The target was a NUDIX family hydrolase from Holdemania. Its binding site spanned a group of strands and loops with exposed hydrophobic side chains, and an acidic patch built around a glutamate-rich helix.

Target sequence: MKLIRKKRRSVLKNPWIQIFQDEAEYPDGRKLSYTVLHYPHPSAGMVVENARGQILLIRSWRYPTGKEGWEIPAGSAESGETPCSAAIREVVEETGIETQATELLCQFYPSNGMSDQLVYVYAGTAKSENITIDPDEVEEAAWFDQESVLRMLKAGMIPCGISQLGLRTWFMKK

Starting binder, a 77-residue minibinder: NPLTPRQRRRRRRRRARQRFNQNVQQQLVNYLQKKIEVQASGGPGNKEQMERLLDELVEQVEAEYEKYEREIEEIEK

All structures and outcomes here came from a structure prediction model, not from measurement, and real binding may differ.

The binder began with two helices against the target. On the first, Arg10, Arg11, Arg14 and Arg15 faced the acidic patch, while Phe20 lay against target Trp16, Leu28 against target Leu37 and Met114, and Tyr31 against target Thr35. On the second, Leu54, Leu57, Val58 and Val61 covered target Val11, Leu12 and Ile19. Each variant was made from, and compared with, the best design so far, called the incumbent.

## Variant 1

Changing binder Gln22 to Asp left predicted affinity about the same. Both side chains only grazed target Arg62, so the new negative charge formed no steady salt bridge there. The starting design remained the incumbent.

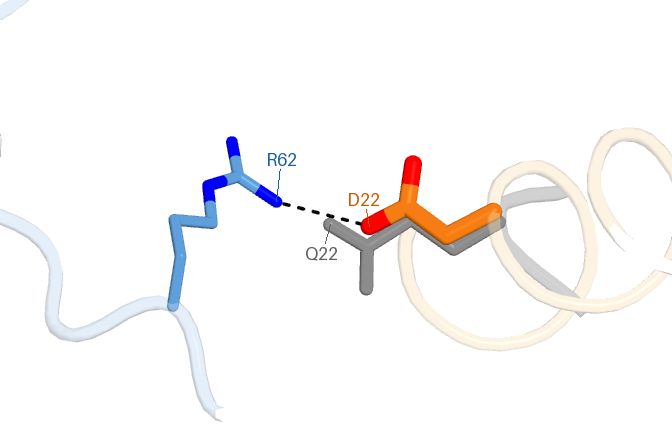
Gln22 to Asp beside target Arg62, with the old side chain in gray, the new one in orange and target residues in blue. The close-ups each come from a single predicted structure, whose polar contacts are dashed; only those that persist from model to model count as bonds in the text.

## Variant 2

With Arg10 to Leu, Tyr31 to His and Glu62 to Ser, the binder was predicted to bind more weakly. Leu10 gave up the salt bridge to target Glu93, His31 lost the hydrogen bond to target Thr35, and Ser62 scarcely reached target Leu12. Binder Arg14 also swung from target Glu90 and Glu94 toward Glu78. Any of these changes could have contributed.

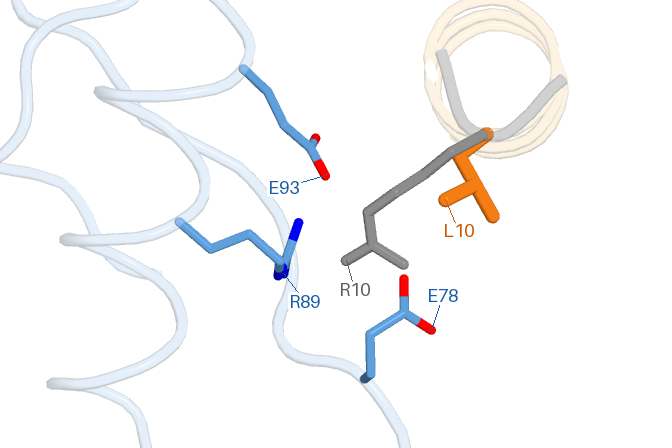
Arg10 to Leu near target Glu78, Arg89 and Glu93.

## Variant 3

Gln18 to Tyr with Phe20 to Val ranked far worse. The model could no longer place the binder reliably, so there were no new contacts to interpret. Valine may have been too small to replace the phenyl ring against target Trp16, or tyrosine too bulky where Gln18 had skimmed target Arg62, Ala74 and Glu94.

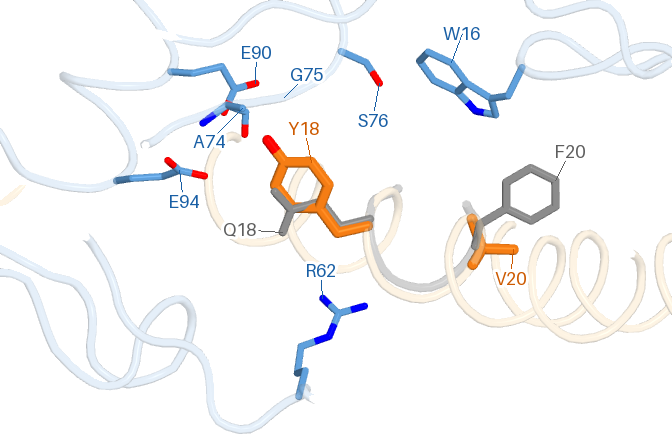
Gln18 to Tyr and Phe20 to Val, overlaid on the incumbent's pose, with target Trp16, Arg62, Ala74 and Glu94.

## Variant 4

The predicted effect of Gln18 to Glu with Tyr31 to Lys was negative. Glu18 gained hydrogen bonds to target Ser76 but sat near the like charge of target Glu90, and Lys31 lost the tyrosine's hold on target Thr35. The binder also shifted, and its Arg10 parted from target Glu93. The new bonds apparently did not offset the losses.

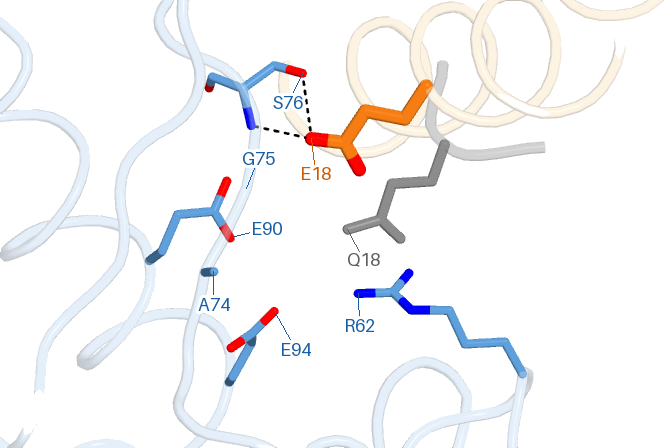
Gln18 to Glu with target Gly75, Ser76 and Glu90.

## Variant 5

After Phe20 to Gln, Tyr31 to Gln and Glu51 to Val, predicted affinity decreased sharply, and the binder's position became uncertain. The original residues had supplied aromatic packing against target Trp16 and Thr35 and a salt bridge to target Arg9. Glutamine lacks a broad ring face and valine has no charge, so several supports probably went at once.

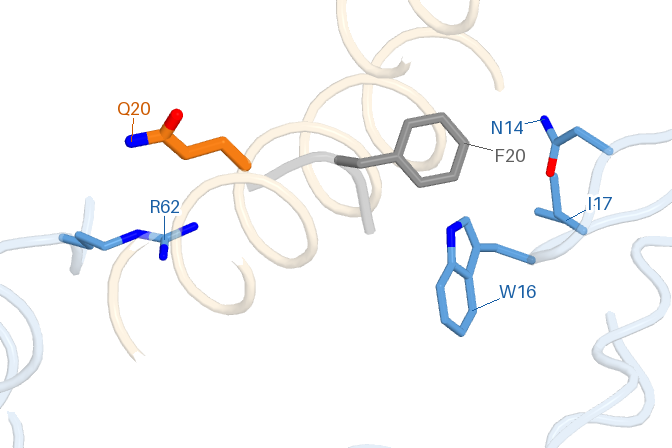
Phe20 to Gln, overlaid on the incumbent's pose, near target Asn14, Trp16 and Ile17.

## Variant 6

Leu57 to Glu, Val58 to Arg and Tyr65 to Ile, all on the second helix, ranked far worse. No dependable pose emerged. Leu57 had covered target Ile19, Val58 target Val11 and Leu12, and Tyr65 target Asn14 and Pro15. Burying charges against hydrophobic side chains strips them of water, a plausible cost here, although losing the tyrosine may also have mattered.

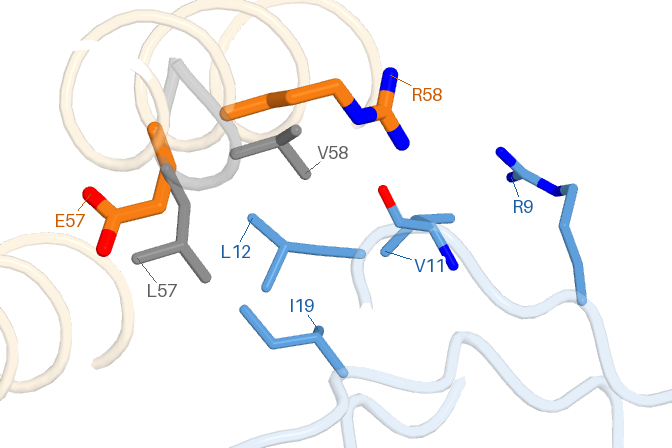
Leu57 to Glu and Val58 to Arg, overlaid on the incumbent's pose, with target Val11, Leu12 and Ile19.

## Variant 7

On its own, Arg10 to Asp had an essentially neutral predicted effect. The salt bridge to target Glu93 disappeared, binder Arg11 gained one to target Asp134, and binder Arg14 moved as in variant 2. Tolerance of a charge reversal suggested that Arg10 was dispensable, and that variant 2 had suffered more from its other substitutions.

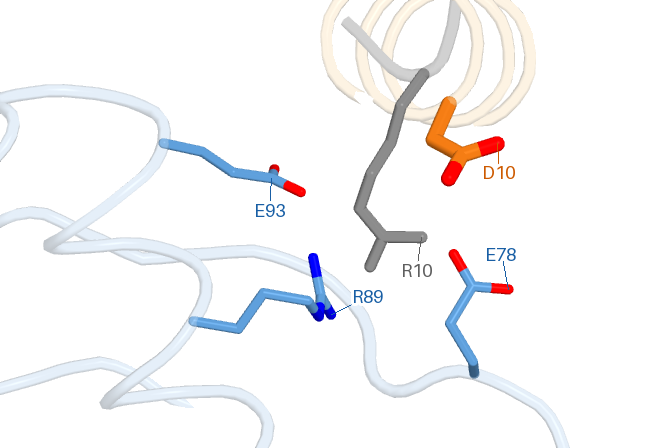
Arg10 to Asp near target Glu78, Arg89 and Glu93.

## Variant 8

A binder carrying Arg11 to Tyr, Val24 to Ile and Tyr31 to Gly was predicted to bind much more weakly. Its placement was unreliable. Arg11 had hydrogen-bonded to the backbone of target Glu93, while Val24 had only brushed target Ile17. Glycine removed the side chain that met target Thr35 and tends to destabilize helices, but its share of the loss was not isolated.

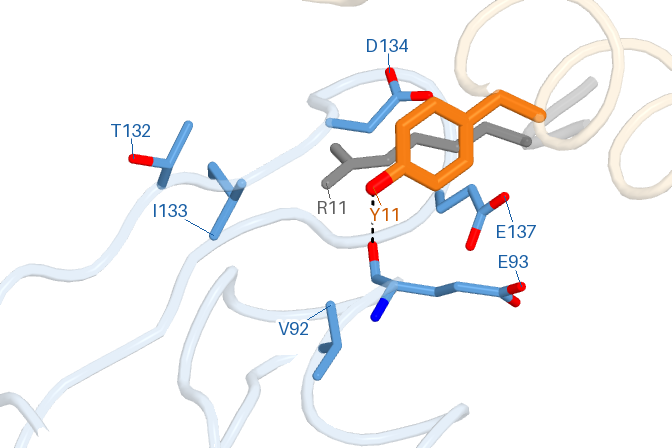
Arg11 to Tyr with target Glu93, Asp134 and Glu137.

## Variant 9

Pairing Arg14 to Leu with Phe20 to Trp had a strongly negative predicted effect and left the pose in doubt. Arg14 had formed salt bridges with target Glu90, Glu93, Glu94 and Glu137, which leucine cannot do. Tryptophan kept position 20 aromatic, though its larger ring may have fitted poorly against target Trp16.

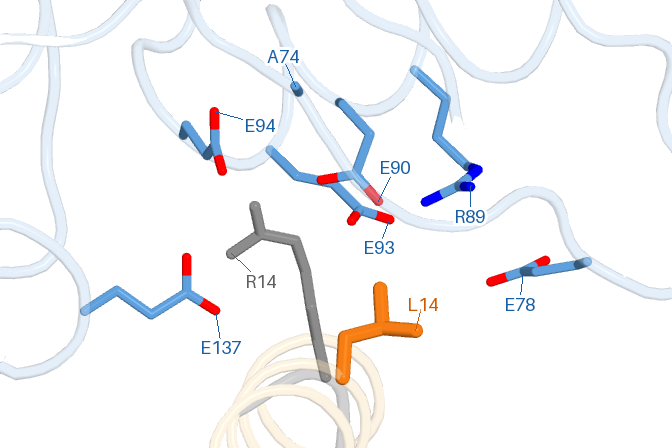
Arg14 to Leu, overlaid on the incumbent's pose, among target Glu90, Glu93, Glu94 and Glu137.

## Variant 10

Arg11 to His, Arg14 to Thr and Val61 to Trp together ranked far worse, with no trustworthy pose. Shorter, largely neutral side chains replaced arginines that had reached into the acidic patch, and a bulky ring replaced the valine against target Leu12. Lost charge pairing and crowding were both possible causes.

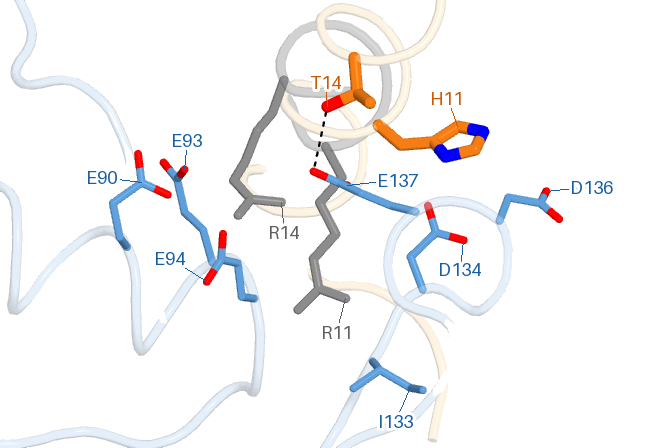
Arg11 to His and Arg14 to Thr with target Glu93, Glu94, Asp134 and Glu137.

## Variant 11

When Arg14 to Leu was tried alone, predicted affinity decreased. This substitution was enough to make the binder's placement uncertain, which suggested that the arginine's salt bridges to the target glutamates anchored the complex. The drop was smaller than in variant 9, implying that Phe20 to Trp had added a cost there.

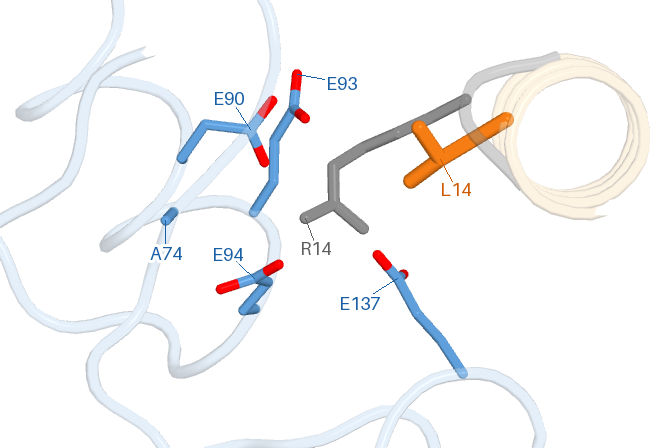
Arg14 to Leu among target Glu90, Glu93, Glu94 and Glu137.

## Variant 12

With Phe20 to Arg and Val58 to Asn, predicted affinity fell steeply, and the model settled on no reliable arrangement. Both substitutions put polar groups where hydrophobic ones had met the target, at its Trp16 and at its Val11 and Leu12. These surfaces probably preferred nonpolar partners, though the two effects could not be separated.

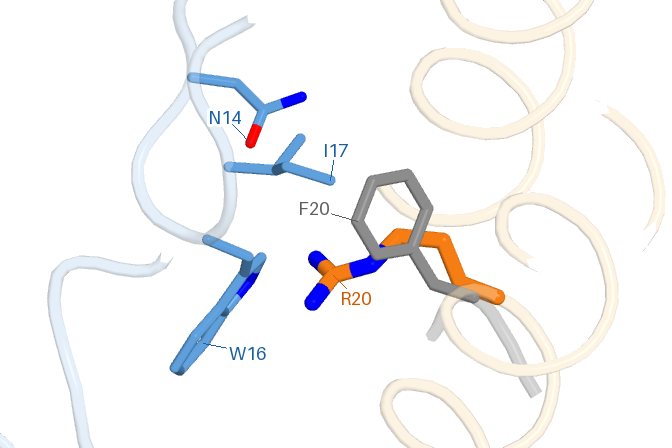
Phe20 to Arg, overlaid on the incumbent's pose, near target Asn14, Trp16 and Ile17.

## Variant 13

With Asn21 to Leu, the binder was predicted to bind more tightly. Asparagine had only skimmed target Ser76, whereas leucine also lightly touched target Trp16, Ile17 and Tyr39. Nearby, binder Val24 now packed against target Ile17 and Leu37. Leucine suits both helices and nonpolar surroundings, and may have helped its neighbor settle onto the target. This variant became the incumbent.

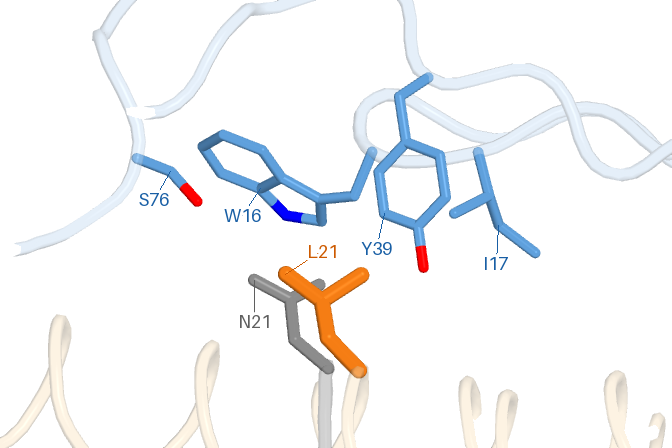
Asn21 to Leu with target Trp16, Ile17, Tyr39 and Ser76.

## Variant 14

The combination of Arg15 to Ala, Gln18 to Glu and Leu32 to Val ranked better. Ala15 still touched target Glu137, without the salt bridge, and Val32 kept the contact with target Met114. Glu18 lay against target Gly75 and hydrogen-bonded to the backbone and side chain of target Ser76, despite nearby target Glu90. Binder Arg12 gained salt bridges to target Asp134 and Asp136, while binder Arg14 lost its bridge to target Glu93.

Glu18 had made the same hydrogen bonds in variant 4, so its value may have depended on context, such as keeping Tyr31. All three substitutions were carried forward, with the credit unassigned.

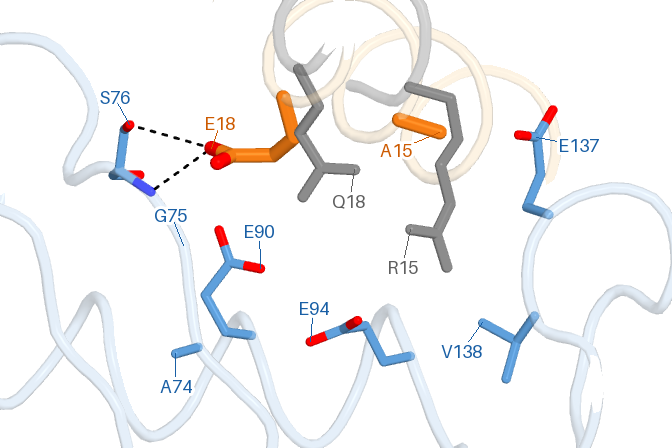
Arg15 to Ala and Gln18 to Glu with target Gly75, Ser76, Glu90 and Glu137.

## Variant 15

Leu28 to Phe with Val32 to Gln increased predicted affinity. Phe28 kept the leucine's contacts with target Leu37 and Met114 and extended along the strand to target Thr35 and Val36. Gln32 rested against target Met114, as valine had. The ring's wider coverage was a plausible explanation, but neither substitution was tested alone. Both entered the incumbent.

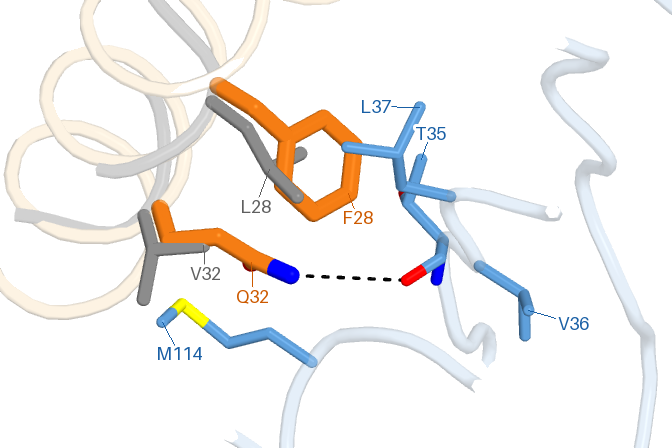
Leu28 to Phe and Val32 to Gln with target Thr35, Val36, Leu37 and Met114.

## Variant 16

Arg17 to Lys with Gln22 to Asp ranked level with the incumbent. Lys17 stayed against target Trp16 but exchanged salt bridges to target Glu78 and Glu90 for a hydrogen bond to the backbone of target Ser76. Asp22 turned a hydrogen bond with target Arg62 into a salt bridge. These polar interactions seemed interchangeable, and neither substitution was kept.

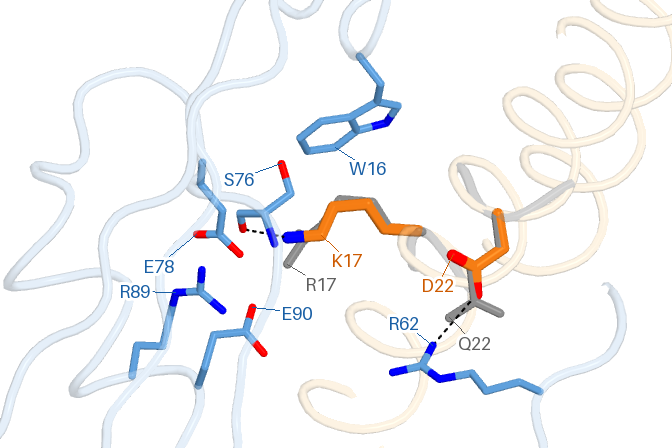
Arg17 to Lys and Gln22 to Asp with target Trp16, Arg62, Ser76, Glu78 and Glu90.

## Variant 17

Gln22 to Asp, now alone on the current incumbent, made no appreciable difference to predicted affinity. The salt bridge to target Arg62 formed again. Elsewhere, binder Arg8 paired with target Asp136, and binder Glu51 parted from target Arg9. A salt bridge often barely repays the cost of taking its charges out of water, which may have applied here. Gln22 stayed.

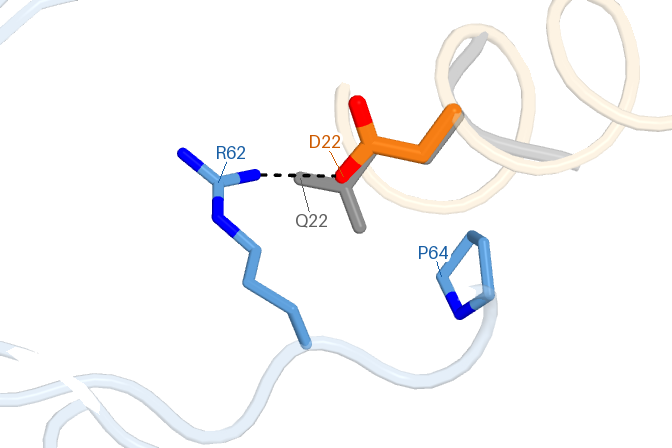
Gln22 to Asp beside target Arg62 and Pro64.

## Variant 18

The predicted effect of Arg17 to Lys with Arg70 to Ala was about neutral. Lys17 repeated the exchange seen in variant 16, and binder position 70 had no lasting contact with the target before or after. Either positive side chain appeared to serve at position 17, and the incumbent was retained.

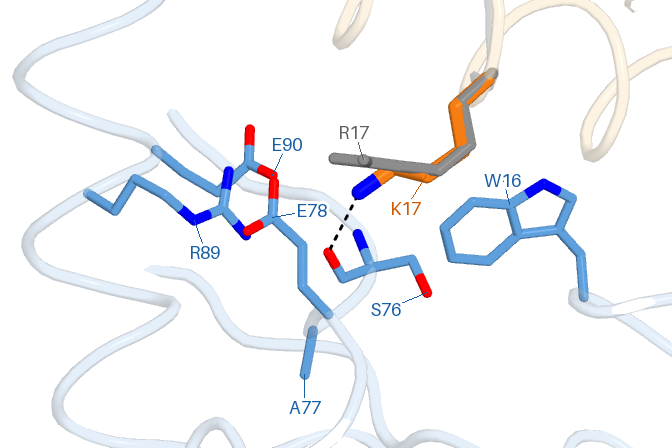
Arg17 to Lys with target Trp16, Ser76, Glu78 and Glu90.

## The final design and its lessons

The best design was variant 15, which ranked far better than the start and had a confidently predicted interface. It carried Arg15 to Ala, Gln18 to Glu, Asn21 to Leu, Leu28 to Phe and Leu32 to Gln, the last by way of valine.

Final sequence: NPLTPRQRRRRRRRAARERFLQNVQQQFVNYQQKKIEVQASGGPGNKEQMERLLDELVEQVEAEYEKYEREIEEIEK

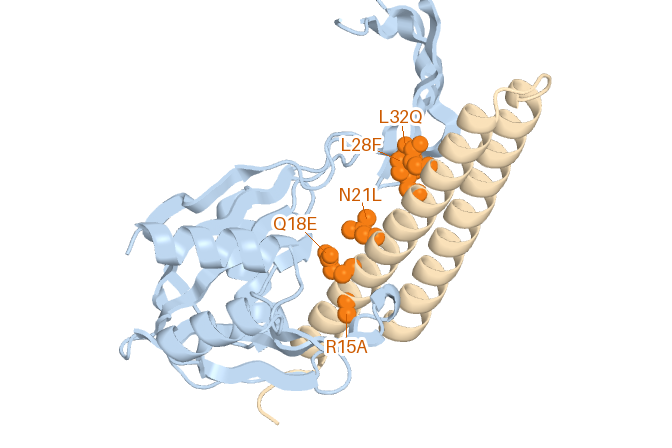
The final complex, with the target in pale blue, the binder in pale orange and side chains that differ from the start as orange spheres.

The predictions favored a binder that combined a charged anchor with broad hydrophobic contact. The anchor was Arg14, paired with target Glu90 and Glu94. Along the same helix, the preferred set was Phe20 against target Trp16 and Ile17, a nonpolar Leu21 beside it, an aromatic Phe28 across target Thr35 to Leu37, and Tyr31 hydrogen-bonded to target Thr35. Glu18 offered a hydrogen-bond acceptor to target Ser76. Of the gains, only that from Leu21 was isolated. On the second helix, the best design kept aliphatic side chains at positions 54, 57, 58 and 61 over target Val11, Leu12 and Ile19.

Binder positions 10, 17 and 22 tolerated the charged alternatives tried, so gaining or losing a salt bridge was a poor guide by itself. The predictions argued against removing Arg14 and, on the evidence of combined substitutions, against replacing Phe20 or Tyr31 or putting polar side chains on the second helix's hydrophobic face.